# Side-chain replacements in a minibinder against a Ligilactobacillus bacteriocin immunity protein

The binder covered a mostly helical surface of the Ligilactobacillus bacteriocin immunity protein, where a small nonpolar patch lay among polar and positively charged side chains. All structures and binding outcomes described here came from computation, not from measurement.

Target sequence: MMMKWFADNQERAQNALQILNALYSSFTEKPIKDLILRYINELKAPHIPVSNILNTFNLEAAKCLRENSISLTAEQLSKFKRLRALSNIKYGSSI

Starting binder, 87 residues: SLSSPEVKAALRLLKTFEELAKEDPEAAFEFLDSNIENAAEEGDIFTMVVVAMMADKFYNAVKDKPELKERAKKKFSEKLKEMGLED

In silico complex, binder last:
Amino acid sequence: MMMKWFADNQERAQNALQILNALYSSFTEKPIKDLILRYINELKAPHIPVSNILNTFNLEAAKCLRENSISLTAEQLSKFKRLRALSNIKYGSSI
Amino acid sequence: SLSSPEVKAALRLLKTFEELAKEDPEAAFEFLDSNIENAAEEGDIFTMVVVAMMADKFYNAVKDKPELKERAKKKFSEKLKEMGLED
């Protein structure tokens, strides 16, 4: 019971890290790369629920892209969509 | 991690909206509809991400109301796809 919740939260963090590492490598712009790296480090040692970290990242990334006039490739957009979907998964909850 | 004031305000809005959707789902539906229309007109990436996340919160909040959930998915998913926020 408690072990399943912990394992599910760890799985979400690992999936998010895989996507964030790919996003990091795909950008050349320093502001978005610095932001992604900060959240990679946060996910390695989370102090709050992983879904909250991902929700905050989604918004901070959108703000960063706007402020720096960064256009996304189709591949980058797809990865951001996957991160948003990942933040909405309800591990261990009944429906 | 430290979030900017604008992001903190958006997170607070999303939390408040989620509670509204549970307490008064018809009011939440209309509020979301208005926000999606405004986001589509404005074209701002940040506002668009906020309304996409609001839609996610709404779908979850009304999961036990199948008619309303289906109406919401029909109305909002098509618009969100047009905005590039869904496949």

Binder helices 1 and 3 covered target L59 and A62, while acidic binder residues paired with target R66, K81 and R84. All replacements were made in the binder, each time on the current lead, the best design up to that point.

## Helix 1, helix 3 and the periphery

The first design combined L to S at position 2 with L to I at position 14. Binder L2 had grazed target R38 and E60, and L14 had grazed target L59. Predicted affinity was higher, and this became the current lead. Both new residues made only marginal contact, while binder V49 reached target N58. Serine may have suited the loop better, but the contacts offered no clear explanation.

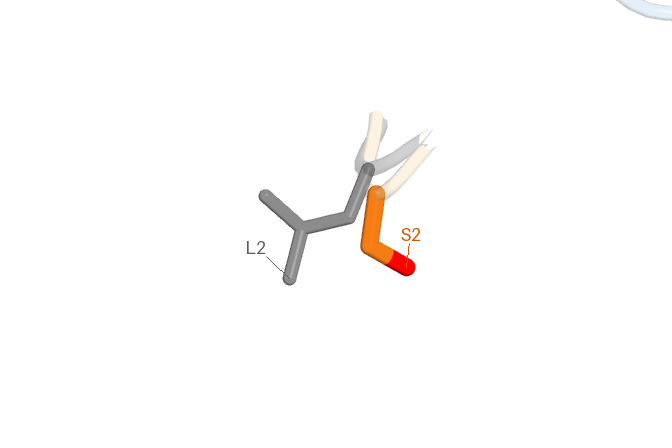
L to S at position 2, with the old side chain gray and the new one orange; target residues, otherwise blue, were too distant to draw. In every panel, a dashed line is a polar contact in that particular model; a bond that most other predictions lack is treated as absent in the text.

Next came E to K at position 18, E to N at 30, V to A at 51 and K to E at 63. Only the lysine had approached the target, brushing its S93. Predicted affinity rose, and all four replacements were carried forward. None made steady contact, although a hydrogen bond to target N88 passed from binder D56 to N60. Glutamate at 63 may have been more compatible with the basic target surface.

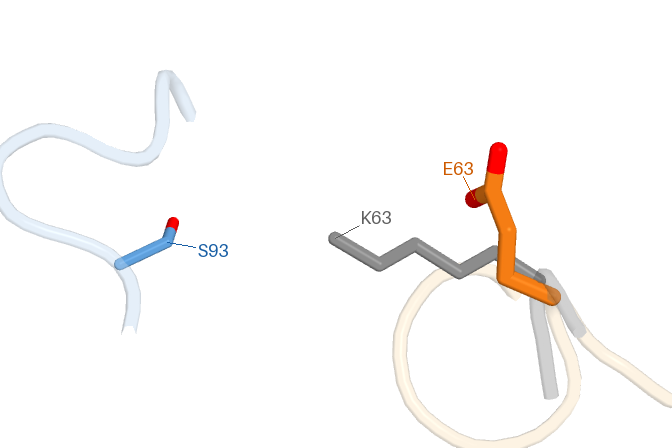
K to E at position 63, with target S93.

The following design introduced L to R at position 11, A to M at 52, D to S at 56 and N to D at 60. Binder L11 had rested on target N55, T56 and L59, and the other three had collectively contacted target R84, N88 and K90. Predicted affinity was much lower, so the lead stood. Binder D60 paired with target K90, but R11 made little contact and S56 lost the salt bridge to target R84. These losses probably outweighed the new ion pair.

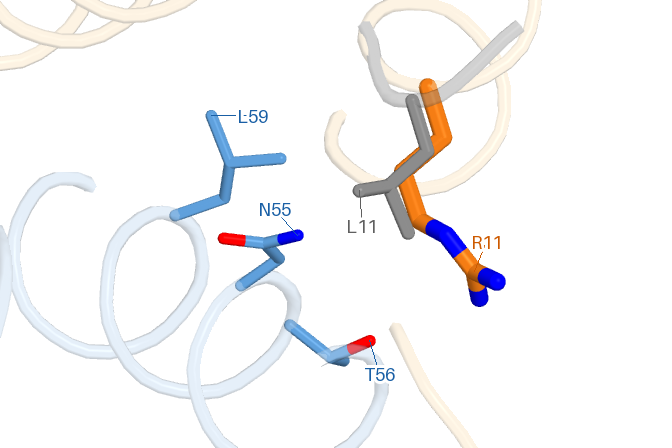
L to R at position 11, with target N55, T56 and L59.

A to R at position 10 was tested with I to T at 14, K to R at 57 and L to K at 85. Binder A10 had sat against target L59, the L85 backbone had bonded to target R84, and the other two had made glancing contacts. Predicted affinity fell sharply, and the design was discarded. No reliable binding arrangement emerged; a long, charged arginine may have been unable to occupy the alanine's nonpolar site.

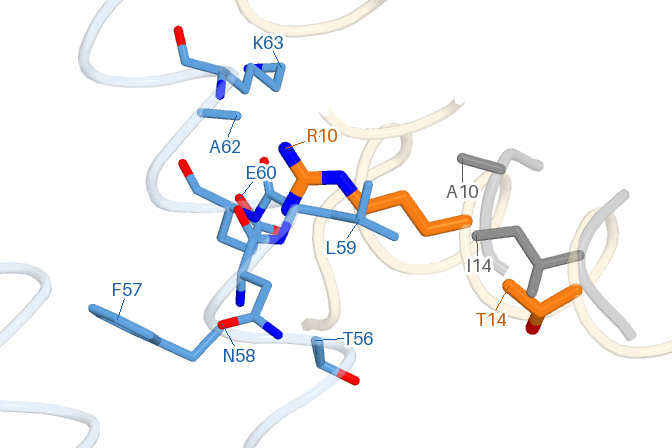
A to R at position 10 and I to T at 14, overlaid on the earlier pose near target L59 and its neighbors.

## The target's C-terminal loop and the adjoining helices

K to R at position 15 and S to K at 34 altered two helical residues that had lacked steady target contact. The pair gave higher predicted affinity and became the current lead. Binder R15 hydrogen-bonded to the backbone of target S94 and lay against target I95, which binder I14 and K18 now also touched. Binder K57 gained a hydrogen bond to target N88. Since K34 remained uninvolved, capture of the target's tail by arginine was the likelier cause, though it was not isolated.

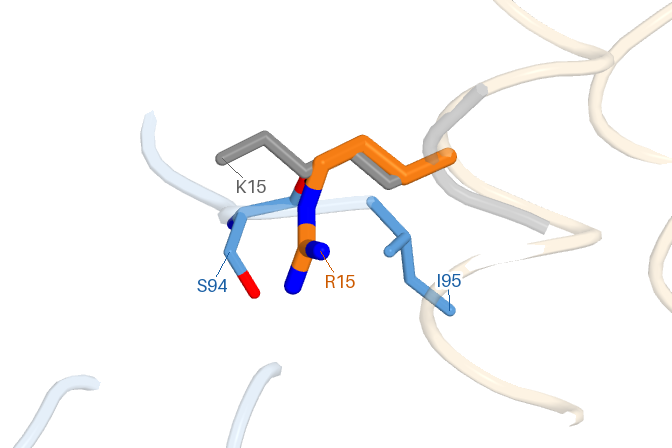
K to R at position 15, with target S94 and I95.

Another design paired A to Y at position 10, beside target L59, with D to Q at 56, the salt-bridge partner of target R84. It was rejected with far lower predicted affinity. Tyrosine scarcely met target L59, glutamine kept contact with target N88 but lost the salt bridge, and helix 1 released target I95. Both added bulk and lost charge plausibly contributed.

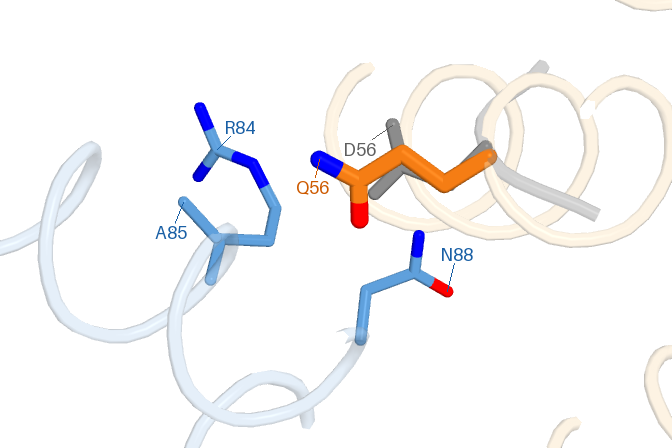
D to Q at position 56, with target R84, A85 and N88.

V to Y at position 7, F to S at 46, K to H at 57 and D to R at 87 were made together. Binder V7 and F46 had covered the patch around target L59, K57 had engaged target N88 and I95, and D87 had paired with target K81. Predicted affinity dropped steeply, leaving the lead unchanged. The binder could not be placed with confidence. Removing the aromatic ring and putting a positive charge near target K81 were among the possible causes.

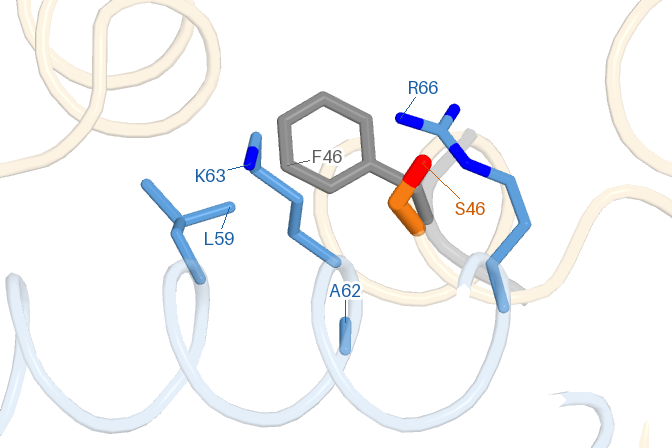
F to S at position 46, overlaid on the earlier pose with target L59, A62, K63 and R66.

K to E at position 18 and K to Y at 57 removed two lysines that had touched target I95, the latter also bonding to target N88. Predicted affinity was lower, and neither replacement was kept. Binder Y57 bonded to target N55 instead, while E18 and I14 were out of contact with target I95, suggesting a looser hold on the tail.

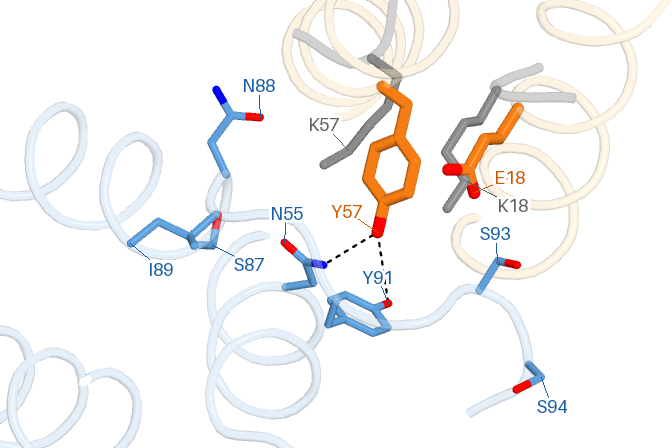
K to Y at position 57 and K to E at 18, with target residues including N55, N88 and S94.

The next design carried E to D at position 6, L to F at 11, L to H at 85 and D to T at 87. In order, the old residues had contacted target R66, N55 and L59, R84, and K81. Much lower predicted affinity ruled it out. Binder D6 and F11 preserved their predecessors' contacts, but the backbone bond to target R84 and the salt bridge to target K81 disappeared. Losing that anchor, along with some contact at target N88 and I95, probably mattered.

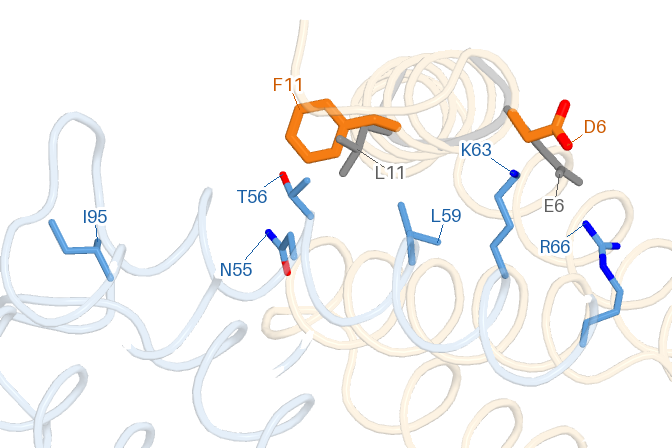
L to F at position 11 and E to D at 6, with target residues including N55, L59, K63 and R66.

S to H at position 1 accompanied D to L at 56. The serine had skimmed target E42, and the aspartate had paired with target R84. Predicted affinity came out far below that of the lead, which was retained. Histidine only brushed target R38. Leucine lay against target R84 and N88 but could not balance the arginine's charge, a likely penalty, and binder R15 and K18 left target I95.

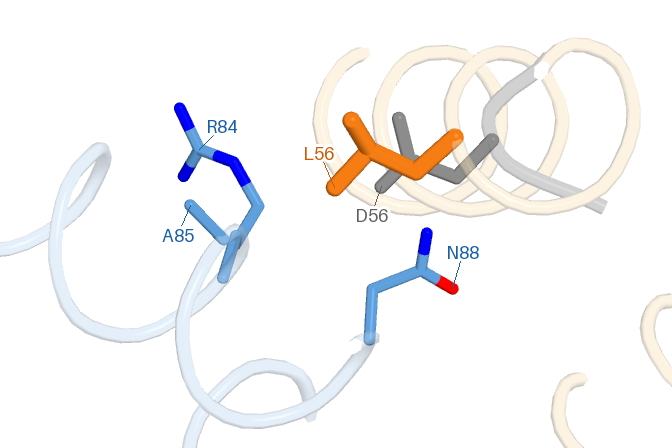
D to L at position 56, with target R84, A85 and N88.

## The nonpolar patch and the binder's termini

Four residues covering target L59 and A62 were exchanged at once: A to W at position 10, F to D at 46, V to Y at 49 and M to L at 53. Predicted affinity was far lower, and the set was dropped. No dependable complex was modelled. Large rings may have crowded the patch, while aspartate would have placed a charge against nonpolar surface.

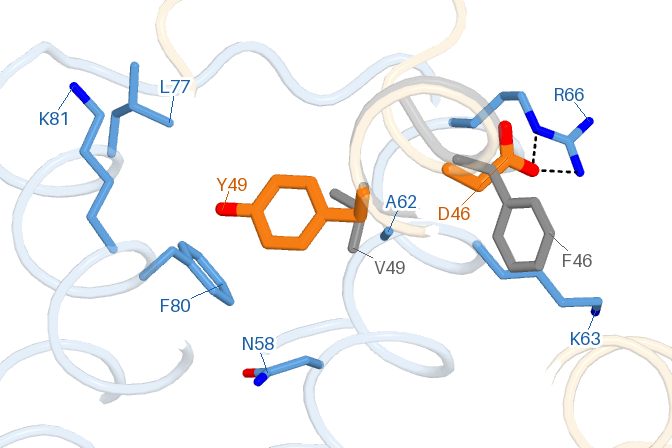
F to D at position 46 and V to Y at 49, with target residues including N58, A62, K63 and R66.

In the terminal loops, S to N at positions 1 and 3 joined S to Y at 4 and L to I at 85. The first two serines had been marginal, binder S4 had contacted target E60 and K63, and L85 had bonded to target R84. A large fall in predicted affinity left the lead in place. Binder I85 kept the backbone bond, whereas Y4 leaned on target E60 and K63 without one. That loss may have counted, as may reduced contact with target K90 and I95.

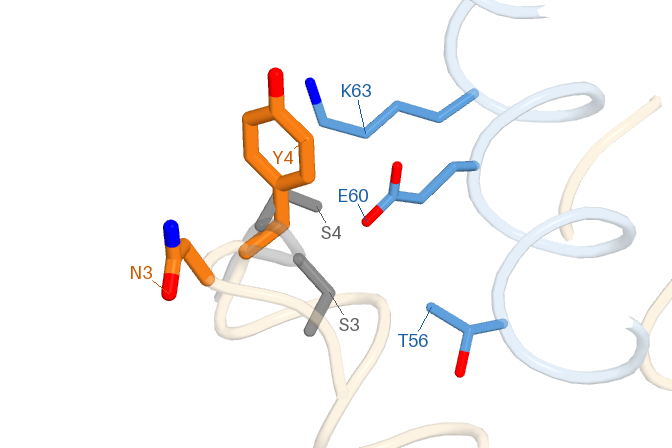
S to Y at position 4 and S to N at 3, with target T56, E60 and K63.

A related design used S to V at position 1, S to N at 3, V to Q at 7 and L to W at 85. Besides the two peripheral serines, it altered the valine resting on target L59 and E60 and the leucine bonded to target R84. Predicted affinity was much lower, and nothing was retained. Binder Q7 lost target L59, and W85 exchanged its backbone bond for contact with target L77. A polar amide was probably a poor cover for leucine.

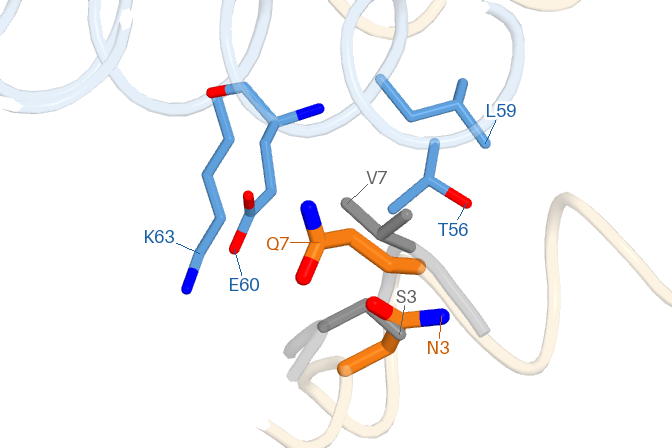
V to Q at position 7 and S to N at 3, with target T56, L59, E60 and K63.

V to L at position 7 and F to M at 46 changed two partners of target L59, the phenylalanine also spanning target A62, K63 and R66. The design was set aside with greatly reduced predicted affinity. Its placement on the target was uncertain. Because both replacements were hydrophobic, the patch appeared to depend on shape as well as nonpolar character.

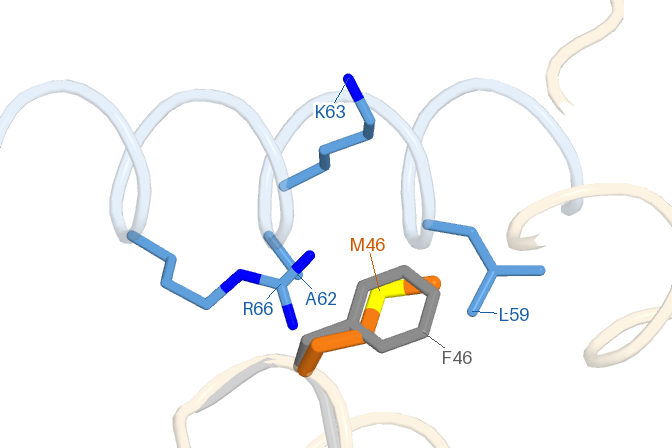
F to M at position 46, with target L59, A62, K63 and R66.

V to I at position 7, over target L59 and E60, was combined with K to H at 57, beside target N88 and I95. Predicted affinity declined markedly, and the lead held. Isoleucine kept its contacts and added target K63, but binder S4 lost its bond to target E60, and histidine hardly reached target N88. Either the extra methyl group or the shorter reach at 57 could have been responsible.

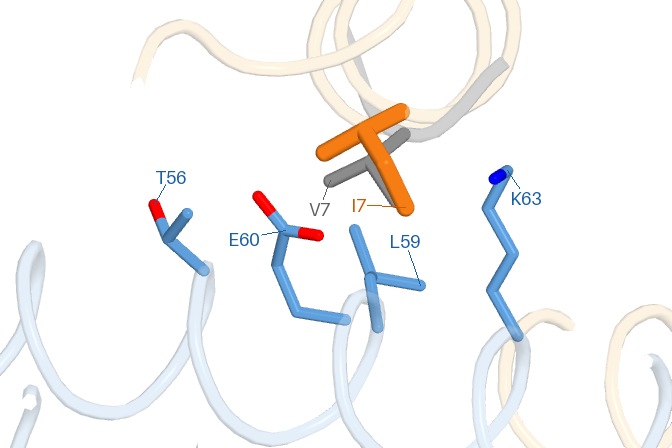
V to I at position 7, with target T56, L59, E60 and K63.

S to T at position 1 and L to T at 85 involved a faint contact with target E42 and the backbone bond to target R84. The result was lower predicted affinity, and the pair was not adopted. Binder T1 remained marginal and T85 kept the bond, while I14 lost target I95. The contacts did not clearly account for the decline.

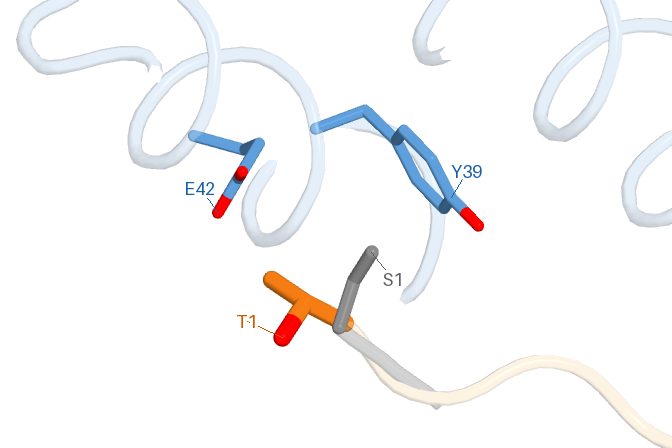
S to T at position 1, with target Y39 and E42.

## The charged rim and its neighbors

V to Y at position 7, on target L59 and E60, was paired with E to Y at 63, which formed a salt bridge to target K90 in the current lead. Predicted affinity was far lower, and both were discarded. The model found no trustworthy pose, as with the earlier tyrosine at 7, which suggested crowding there. The loss of charge at 63 may have added to it.

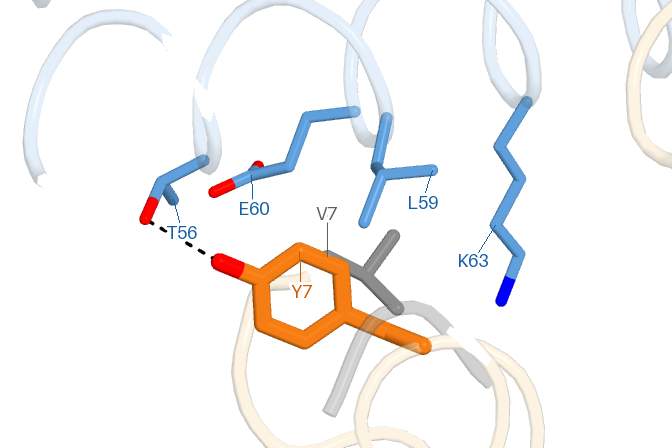
V to Y at position 7, with target T56, L59, E60 and K63.

N to T at position 60 and D to W at 87 replaced a hydrogen-bond partner of target N88 and the salt-bridge partner of target K81. Predicted affinity fell far below the lead's, and the design was rejected. Threonine only grazed target K90, tryptophan settled against target L77 and K81, and helix 1 lost target I95. Added nonpolar contact apparently did not repay the missing polar interactions.

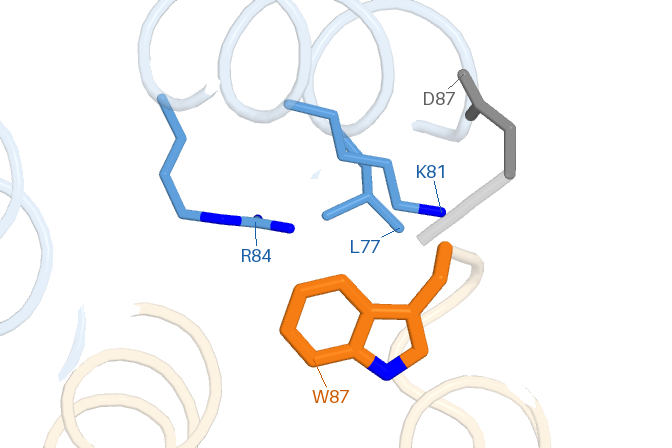
D to W at position 87, with the old binder overlaid on the new pose near target L77, K81 and R84.

## The interface as a whole

The best design overall was the one that added R15 and K34 to the earlier S2, I14, K18, N30, A51 and E63. Its predicted affinity was far higher than that of the starting binder, and its interface was modelled with confidence.

Final binder: SSSSPEVKAALRLIRTFKELAKEDPEAAFNFLDKNIENAAEEGDIFTMVVAAMMADKFYNAVEDKPELKERAKKKFSEKLKEMGLED

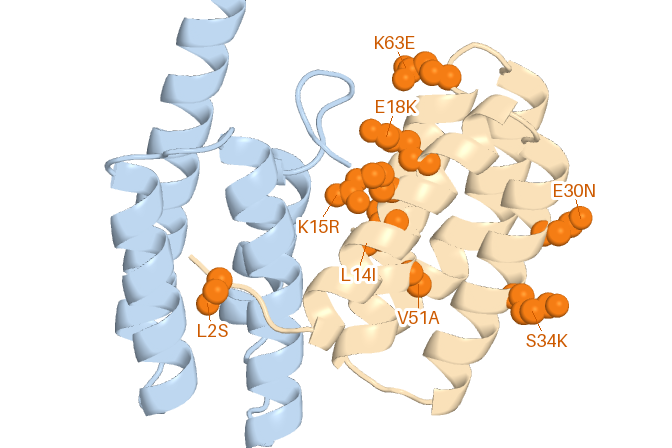
The final complex, with the target pale blue, the binder pale orange and side chains differing from the start as orange spheres.

No replacement was tested alone, so preferences at single positions remained inferences. Over target L59 and A62, the predictions favored closely fitted nonpolar binder residues: compact V7 and A10, aliphatic L11 and aromatic F46, supported by I45, V49 and M53. Around them they favored acidic partners for the target's basic residues, most consistently binder D56 for target R84. Binder D87 likewise met target K81, E63 met target K90, and E6 and D44 met target R66.

Along the target's C-terminal loop, the predictions favored hydrogen-bonding side chains with sufficient reach: binder R15 for target S94 and I95, and binder K57 and N60 for target N88. They disfavored designs that enlarged positions 7 or 10, removed the ring at 46, or gave up the negative charge at 56 or 87. The predicted gains came from changing residues with little or no prior contact while leaving the established core intact.